# Shaping a minibinder for a Sulfitobacter NUDIX protein

Our target was a NUDIX domain-containing protein from Sulfitobacter.

Target sequence: MNTEDETGFTGAKMALFLGQRLVVILRDDLPGLPFAGQWDLPGGGREGQETLFNCVQRECHEELGLTVLPENVLWKRRFLQENTGDPVWFFVARLRSDASERIVFGDEGQEWRMMEVAEFLRHPKGITAFQDRLRLYFEQMGELPAKKSPRCLKRGKGDEHQEDRVRRGVSPVKSVAPTRPIT

Starting minibinder: NEARRAFNQSRAPEHVEARAALRAHLYGLHDGAEDDFRRALRRVRRESPSPGAREIASFVARMLLGEDQ

However plausible they seem, all structures and binding effects here were computed, not measured.

## The faces of helices 2 and 4

We began with Y27D, on the binder's helix 2, where Tyr27 lay against the target's Arg135. Once it was introduced, the design became a far weaker binder in the prediction. No reliable pose emerged. An acid beside an arginine sounds attractive, but short aspartate probably could not replace the broad surface of the ring.

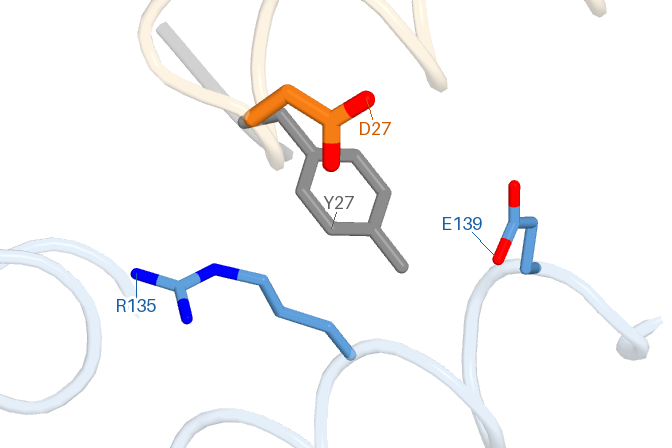
Y27D near target Arg135 and Glu139, with the old side chain gray, the new one orange and target residues blue. In every panel, a dashed line is a polar contact in that particular model; the text goes by what most predictions agree on, which may be fewer bonds.

The next design combined Y27I with V60L and M63F on helix 4. Tyr27 had touched target Arg135, Val60 target Met141, and Met63 target Phe17, Gln20 and Phe138. The modelled interaction lost a great deal of strength against the baseline, our best design so far and still the starting sequence. The binder could not be placed with confidence, and no single mutation could be blamed.

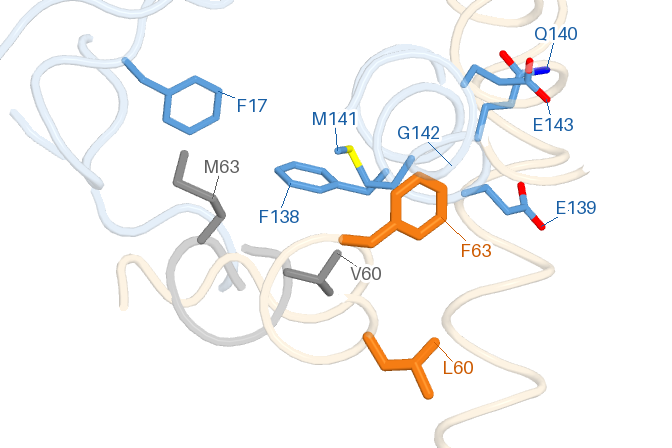
M63F and V60L near target Phe17, Phe138 and Met141.

Then came L26W. On helix 2, Leu26 made a backbone hydrogen bond to target Arg135 and nestled among Arg135, Phe138 and Glu139. With tryptophan in place, predicted binding was far weaker than for the baseline. There was no dependable pose to inspect, but the indole was plausibly too large for that space.

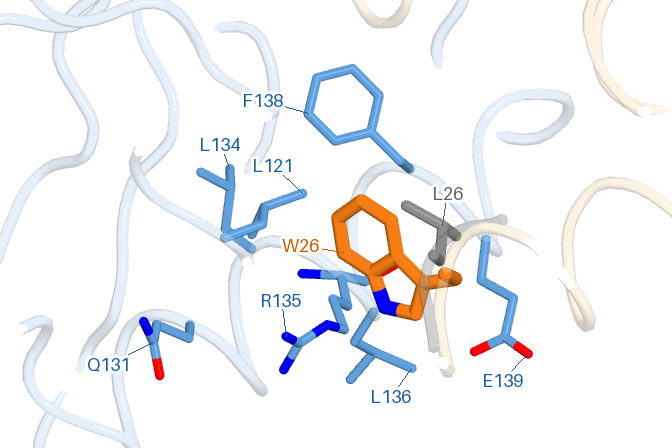
L26W among target Leu121, Arg135, Phe138 and Glu139.

I56V trimmed one carbon from a helix 4 residue that rested on target Met141. Predicted affinity improved, and this became the baseline. The binder shifted, with Val56 reaching target Leu144 and Pro150 as well as Met141. A smaller hydrophobic side chain may have let the helix settle more comfortably against these nonpolar neighbours.

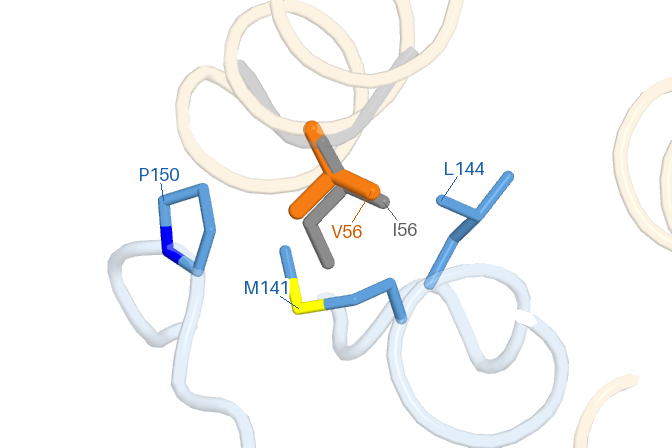
I56V with target Met141, Leu144 and Pro150.

## Around the target's Arg122 and Met141

Back on helix 2, H25F replaced a histidine that made a backbone hydrogen bond to target Arg122. For this design, computed binding was higher, so Phe25 joined Val56 in the baseline. The hydrogen bond remained and no new contact appeared, so the contacts alone did not explain the gain.

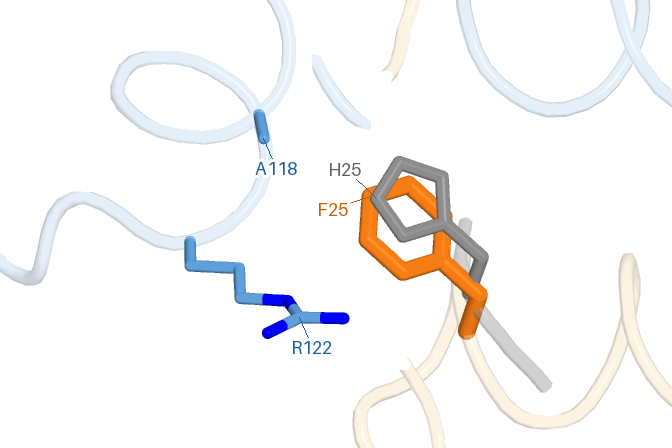
H25F beside target Ala118 and Arg122.

What about a hydroxyl on that ring? F25Y altered the same residue, still bonded to target Arg122. It probably impaired binding, according to the prediction. The pose moved, and Tyr25 leaned on target Ala118 and Arg122 without the hydrogen bond. Accommodating the hydroxyl may have cost the geometry that bond needed.

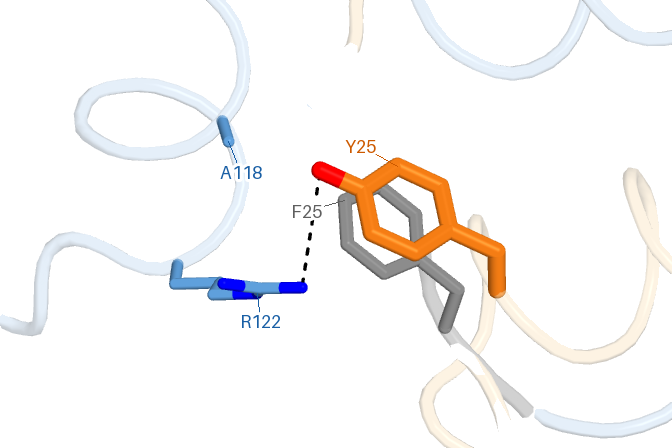
F25Y beside target Ala118 and Arg122.

R4W, H15A and V56R came together. Arg4, on helix 1, had no steady partner; His15, on helix 2, touched target Leu144; and Val56 now touched target Leu144 and Pro150. Once these were introduced, the binder was predicted to be neither tighter nor weaker, and the baseline stood.

In a shifted pose, Trp4 lay on target Met141 and Gly142, and Arg56 hydrogen-bonded to the backbone of target Phe138. Ala15 made no lasting contact, and binder Met63 lost target Gln20. Gains and losses may have cancelled.

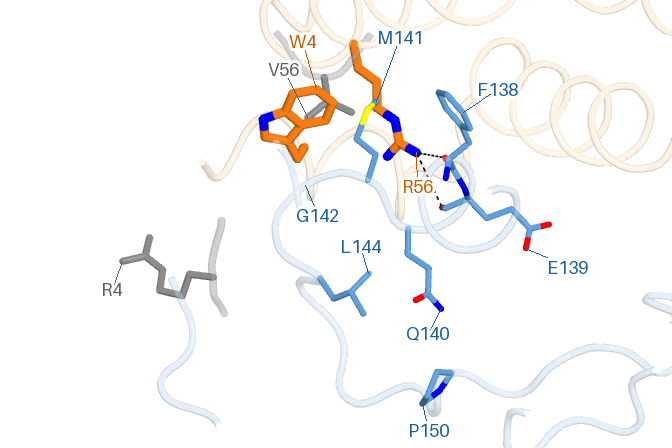
V56R and R4W with target Phe138, Met141, Gly142, Leu144 and Pro150.

## Around the target's Arg135 and Phe138

Another design combined A6F, Y27D and E67Q. Ala6, on helix 1, had no regular contact, Tyr27 lay on target Arg135, and Glu67, in the binder's tail, grazed target Gln20. The predicted interaction lost much of the baseline's strength. No convincing pose was found. Y27D had been damaging alone, so it could have been enough here, though its companions were not tested separately.

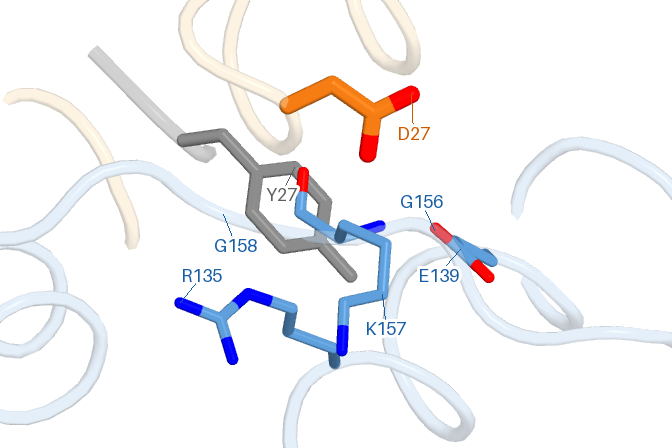
Y27D with target Arg135 and Glu139.

L26F returned to the leucine lodged among target Arg135, Phe138 and Glu139. With phenylalanine in place, modelled binding was far weaker than for the baseline. The ring kept those neighbours and added target Leu121, but the binder moved, losing both the backbone hydrogen bond to Arg135 and the salt bridge from its own Arg23 to target Glu139. As with tryptophan, extra bulk probably prevented helix 2 from seating properly.

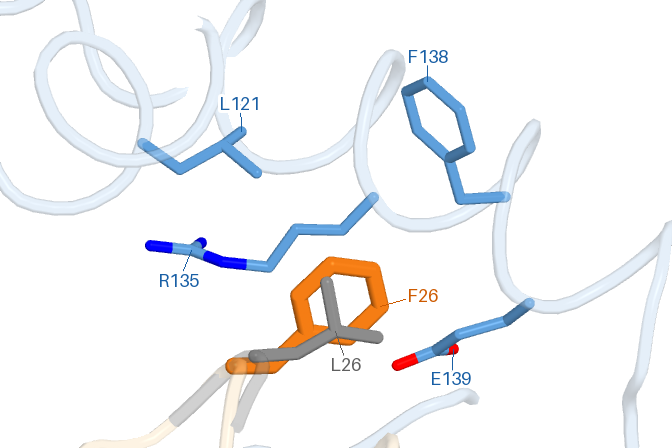
L26F among target Leu121, Arg135, Phe138 and Glu139.

Next were A6Y, L22Y and M63T. Ala6 had no steady partner, Leu22 on helix 2 brushed target Phe138, Glu139 and Gly142, and Met63 contacted target Phe17, Gln20, Arg94 and Phe138. Predicted affinity was severely compromised, and the pose was uncertain. Short, polar threonine may have failed to fill methionine's place, although either tyrosine could also have contributed.

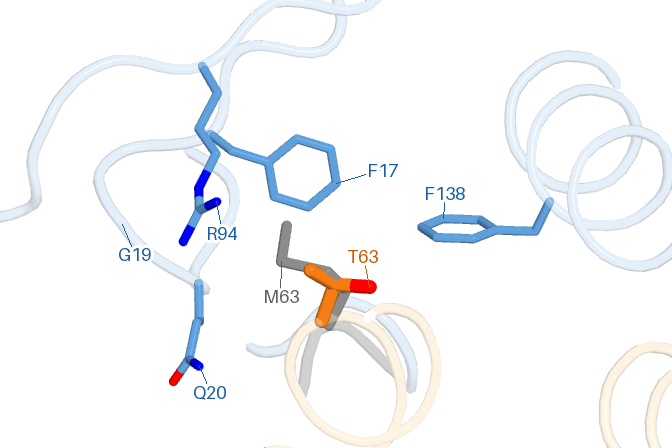
M63T near target Phe17, Gln20, Arg94 and Phe138.

## The flanks of helices 2 and 4

F25K put a positive charge at the binder position that made a backbone hydrogen bond to target Arg122. For this design, computed binding was much lower. No trustworthy pose remained. Repulsion from the arginine was a reasonable guess, as was the loss of a ring, which all the other residues tried here possessed.

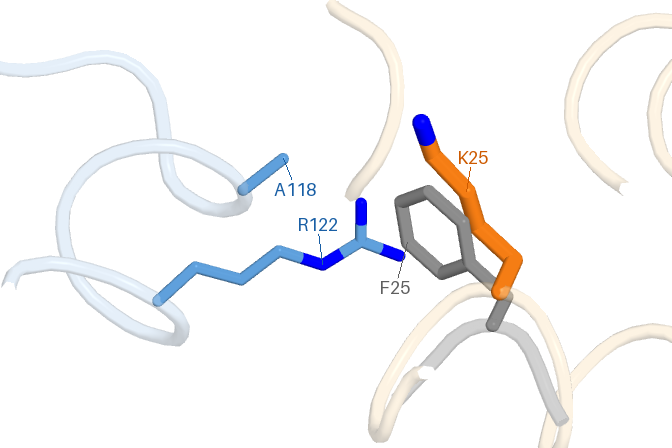
F25K beside target Ala118 and Arg122.

V56F enlarged the binder residue touching target Leu144 and Pro150. The prediction was that it probably impaired binding. The binder repositioned, and Phe56 touched target Met141 instead. Among the hydrophobic residues tried here, the smallest seemed to fit best. Long but flexible arginine had been tolerated, though only alongside other mutations.

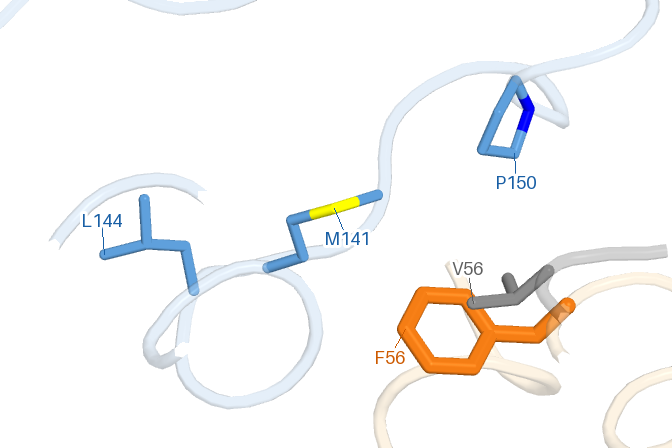
V56F with target Met141, Leu144 and Pro150.

R23E reversed the charge of the helix 2 residue that formed a salt bridge with target Glu139. Once it was introduced, the modelled binder became far weaker. In the altered pose, Glu23 only skimmed target Lys148, and binder Met63 lost target Gln20. Turning an attractive pair into two acids probably pushed the helix out of position.

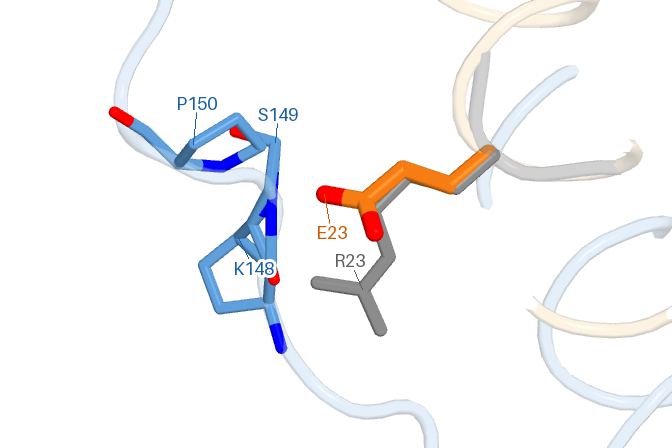
R23E with target Lys148, Ser149 and Pro150.

## Across the helices and loops

R4W, E34D and V60L spanned helices 1, 3 and 4. In the baseline's pose, none of the original residues held a steady contact with the target. The predicted interaction gained a great deal of strength, and all three mutations were carried forward.

The pose shifted. Trp4 lay against target Met141, Leu60 met target Phe138 and Met141, and Asp34 formed a salt bridge with target Arg122. Elsewhere, binder Glu67 gained a backbone hydrogen bond to target Gln20, while binder Phe59 and Met63 let go of target Met141 and Gln20, respectively. Covering hydrophobic surface while adding a charge pair probably explained the gain, but the credit belonged to the set. R4W and V60L had each appeared earlier in combinations that brought no improvement.

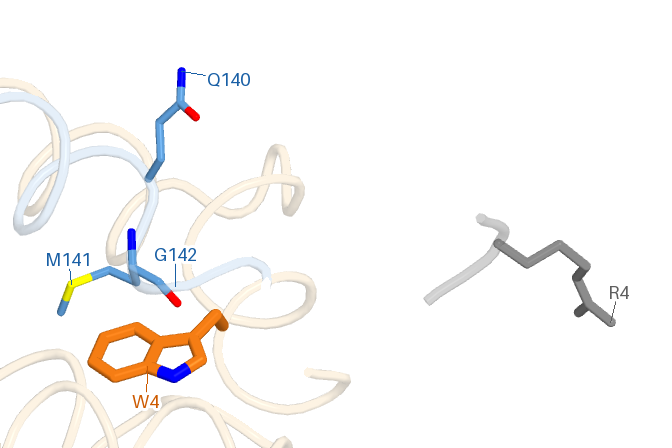
R4W with target Gln140, Met141 and Gly142.

R11D reversed a charge in the loop after helix 1, where Arg11 had no stable contact with the target. With aspartate in place, predicted binding was about the same, and the baseline kept its arginine. Asp11 found no partner either, so this position was probably too remote for its charge to matter.

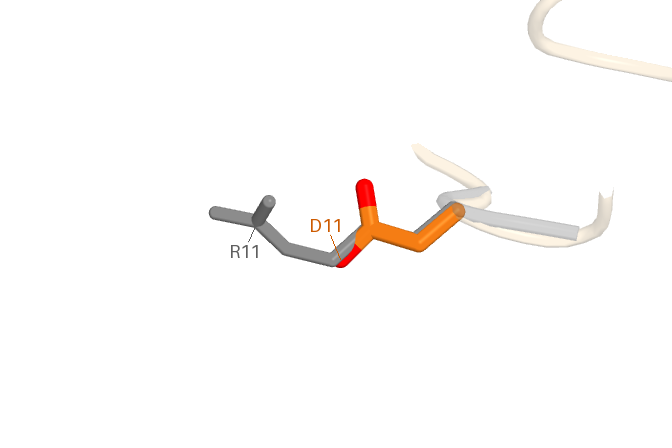
R11D, with no target residue close enough to be drawn.

We then had L22I, Y27K and E67S. Leu22 lightly touched target Phe138 and Glu139, Tyr27 rested on target Arg135, and Glu67 made its backbone hydrogen bond to target Gln20. Expected affinity was badly compromised, with no well-defined pose. Lysine beside Arg135 was a natural suspect, since it removed the ring and brought like charges together, but this design did not isolate it.

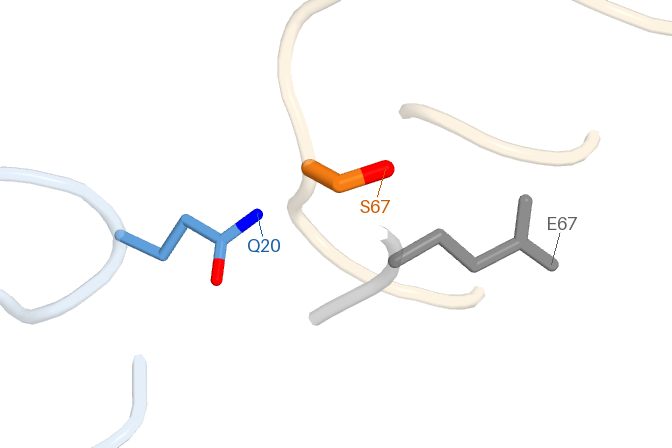
E67S beside target Gln20.

F59E placed an acid on helix 4, where Phe59 sat against target Tyr137. For this design, predicted binding was far lower. Glu59 did form a salt bridge with target Arg94, but the aromatic contact disappeared, and binder Leu60 lost target Phe138. The charge pair apparently could not repay the lost packing and the cost of taking a carboxylate out of water.

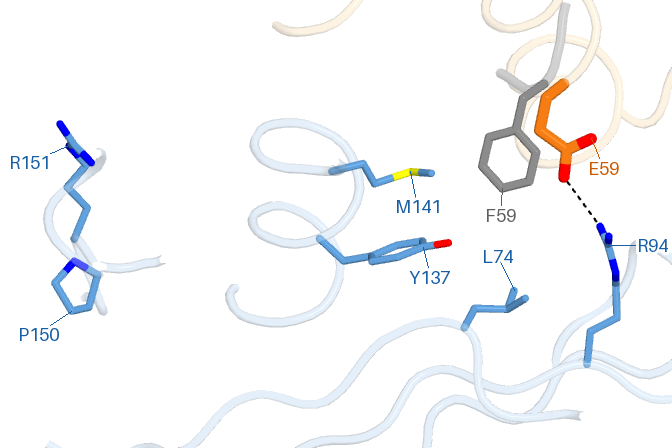
F59E with target Leu74, Arg94, Tyr137 and Met141.

N1Y changed the binder's first residue, which only grazed target Gly142 and Glu143. By the prediction, it probably impaired binding, and it was not kept. Yet Tyr1 lay on Gly142 and made a backbone-to-backbone hydrogen bond with it, while binder Phe59 regained target Met141. These added contacts left the decline unexplained.

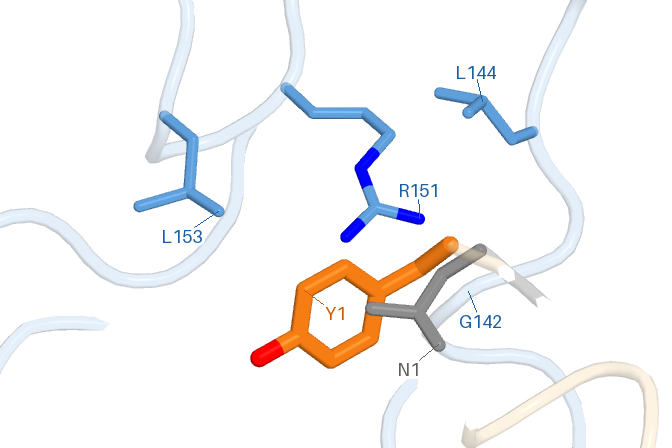
N1Y with target Gly142, Leu144, Arg151 and Leu153.

## The whole interface

The best design carried R4W, H25F, E34D, I56V and V60L. It was predicted to bind far better than the start, with a confidently modelled interface.

Final sequence: NEAWRAFNQSRAPEHVEARAALRAFLYGLHDGADDDFRRALRRVRRESPSPGAREVASFLARMLLGEDQ

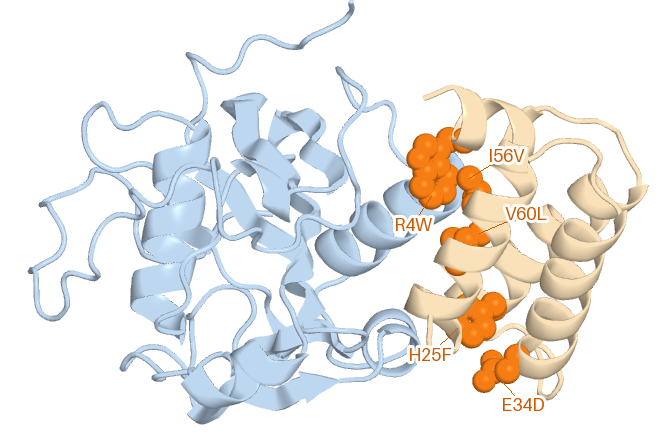
The final complex, with the target pale blue, the binder pale orange and side chains that differ from the start as orange spheres.

So what did this target want from a binder? On helix 2, the predictions favored Arg23 to pair with target Glu139, leucine at 26 to fit between target Arg135 and Phe138, and Tyr27 to lie along Arg135. At 25 they preferred phenylalanine, which ended up against target Ala118 while keeping its backbone hydrogen bond to target Arg122.

On helix 4, they favored a hydrophobic face: Phe59 against target Tyr137, with Leu60, Met63 and Leu64 gathered around target Phe138. Valine was preferred at 56, although it was no longer among the main contacts at the end. Binder Arg62 and Glu67 supplied backbone hydrogen bonds to target Gln20. Trp4 on target Met141 and Asp34 opposite target Arg122 were favored as a set with Leu60.

The predictions argued against aromatic bulk at binder positions 26 and 56, tyrosine or lysine at 25, and acids at 23, 27 and 59. Above all, they favored preserving the close packing around target Phe138 and the salt bridge to target Glu139, even when giving them up offered a new contact elsewhere.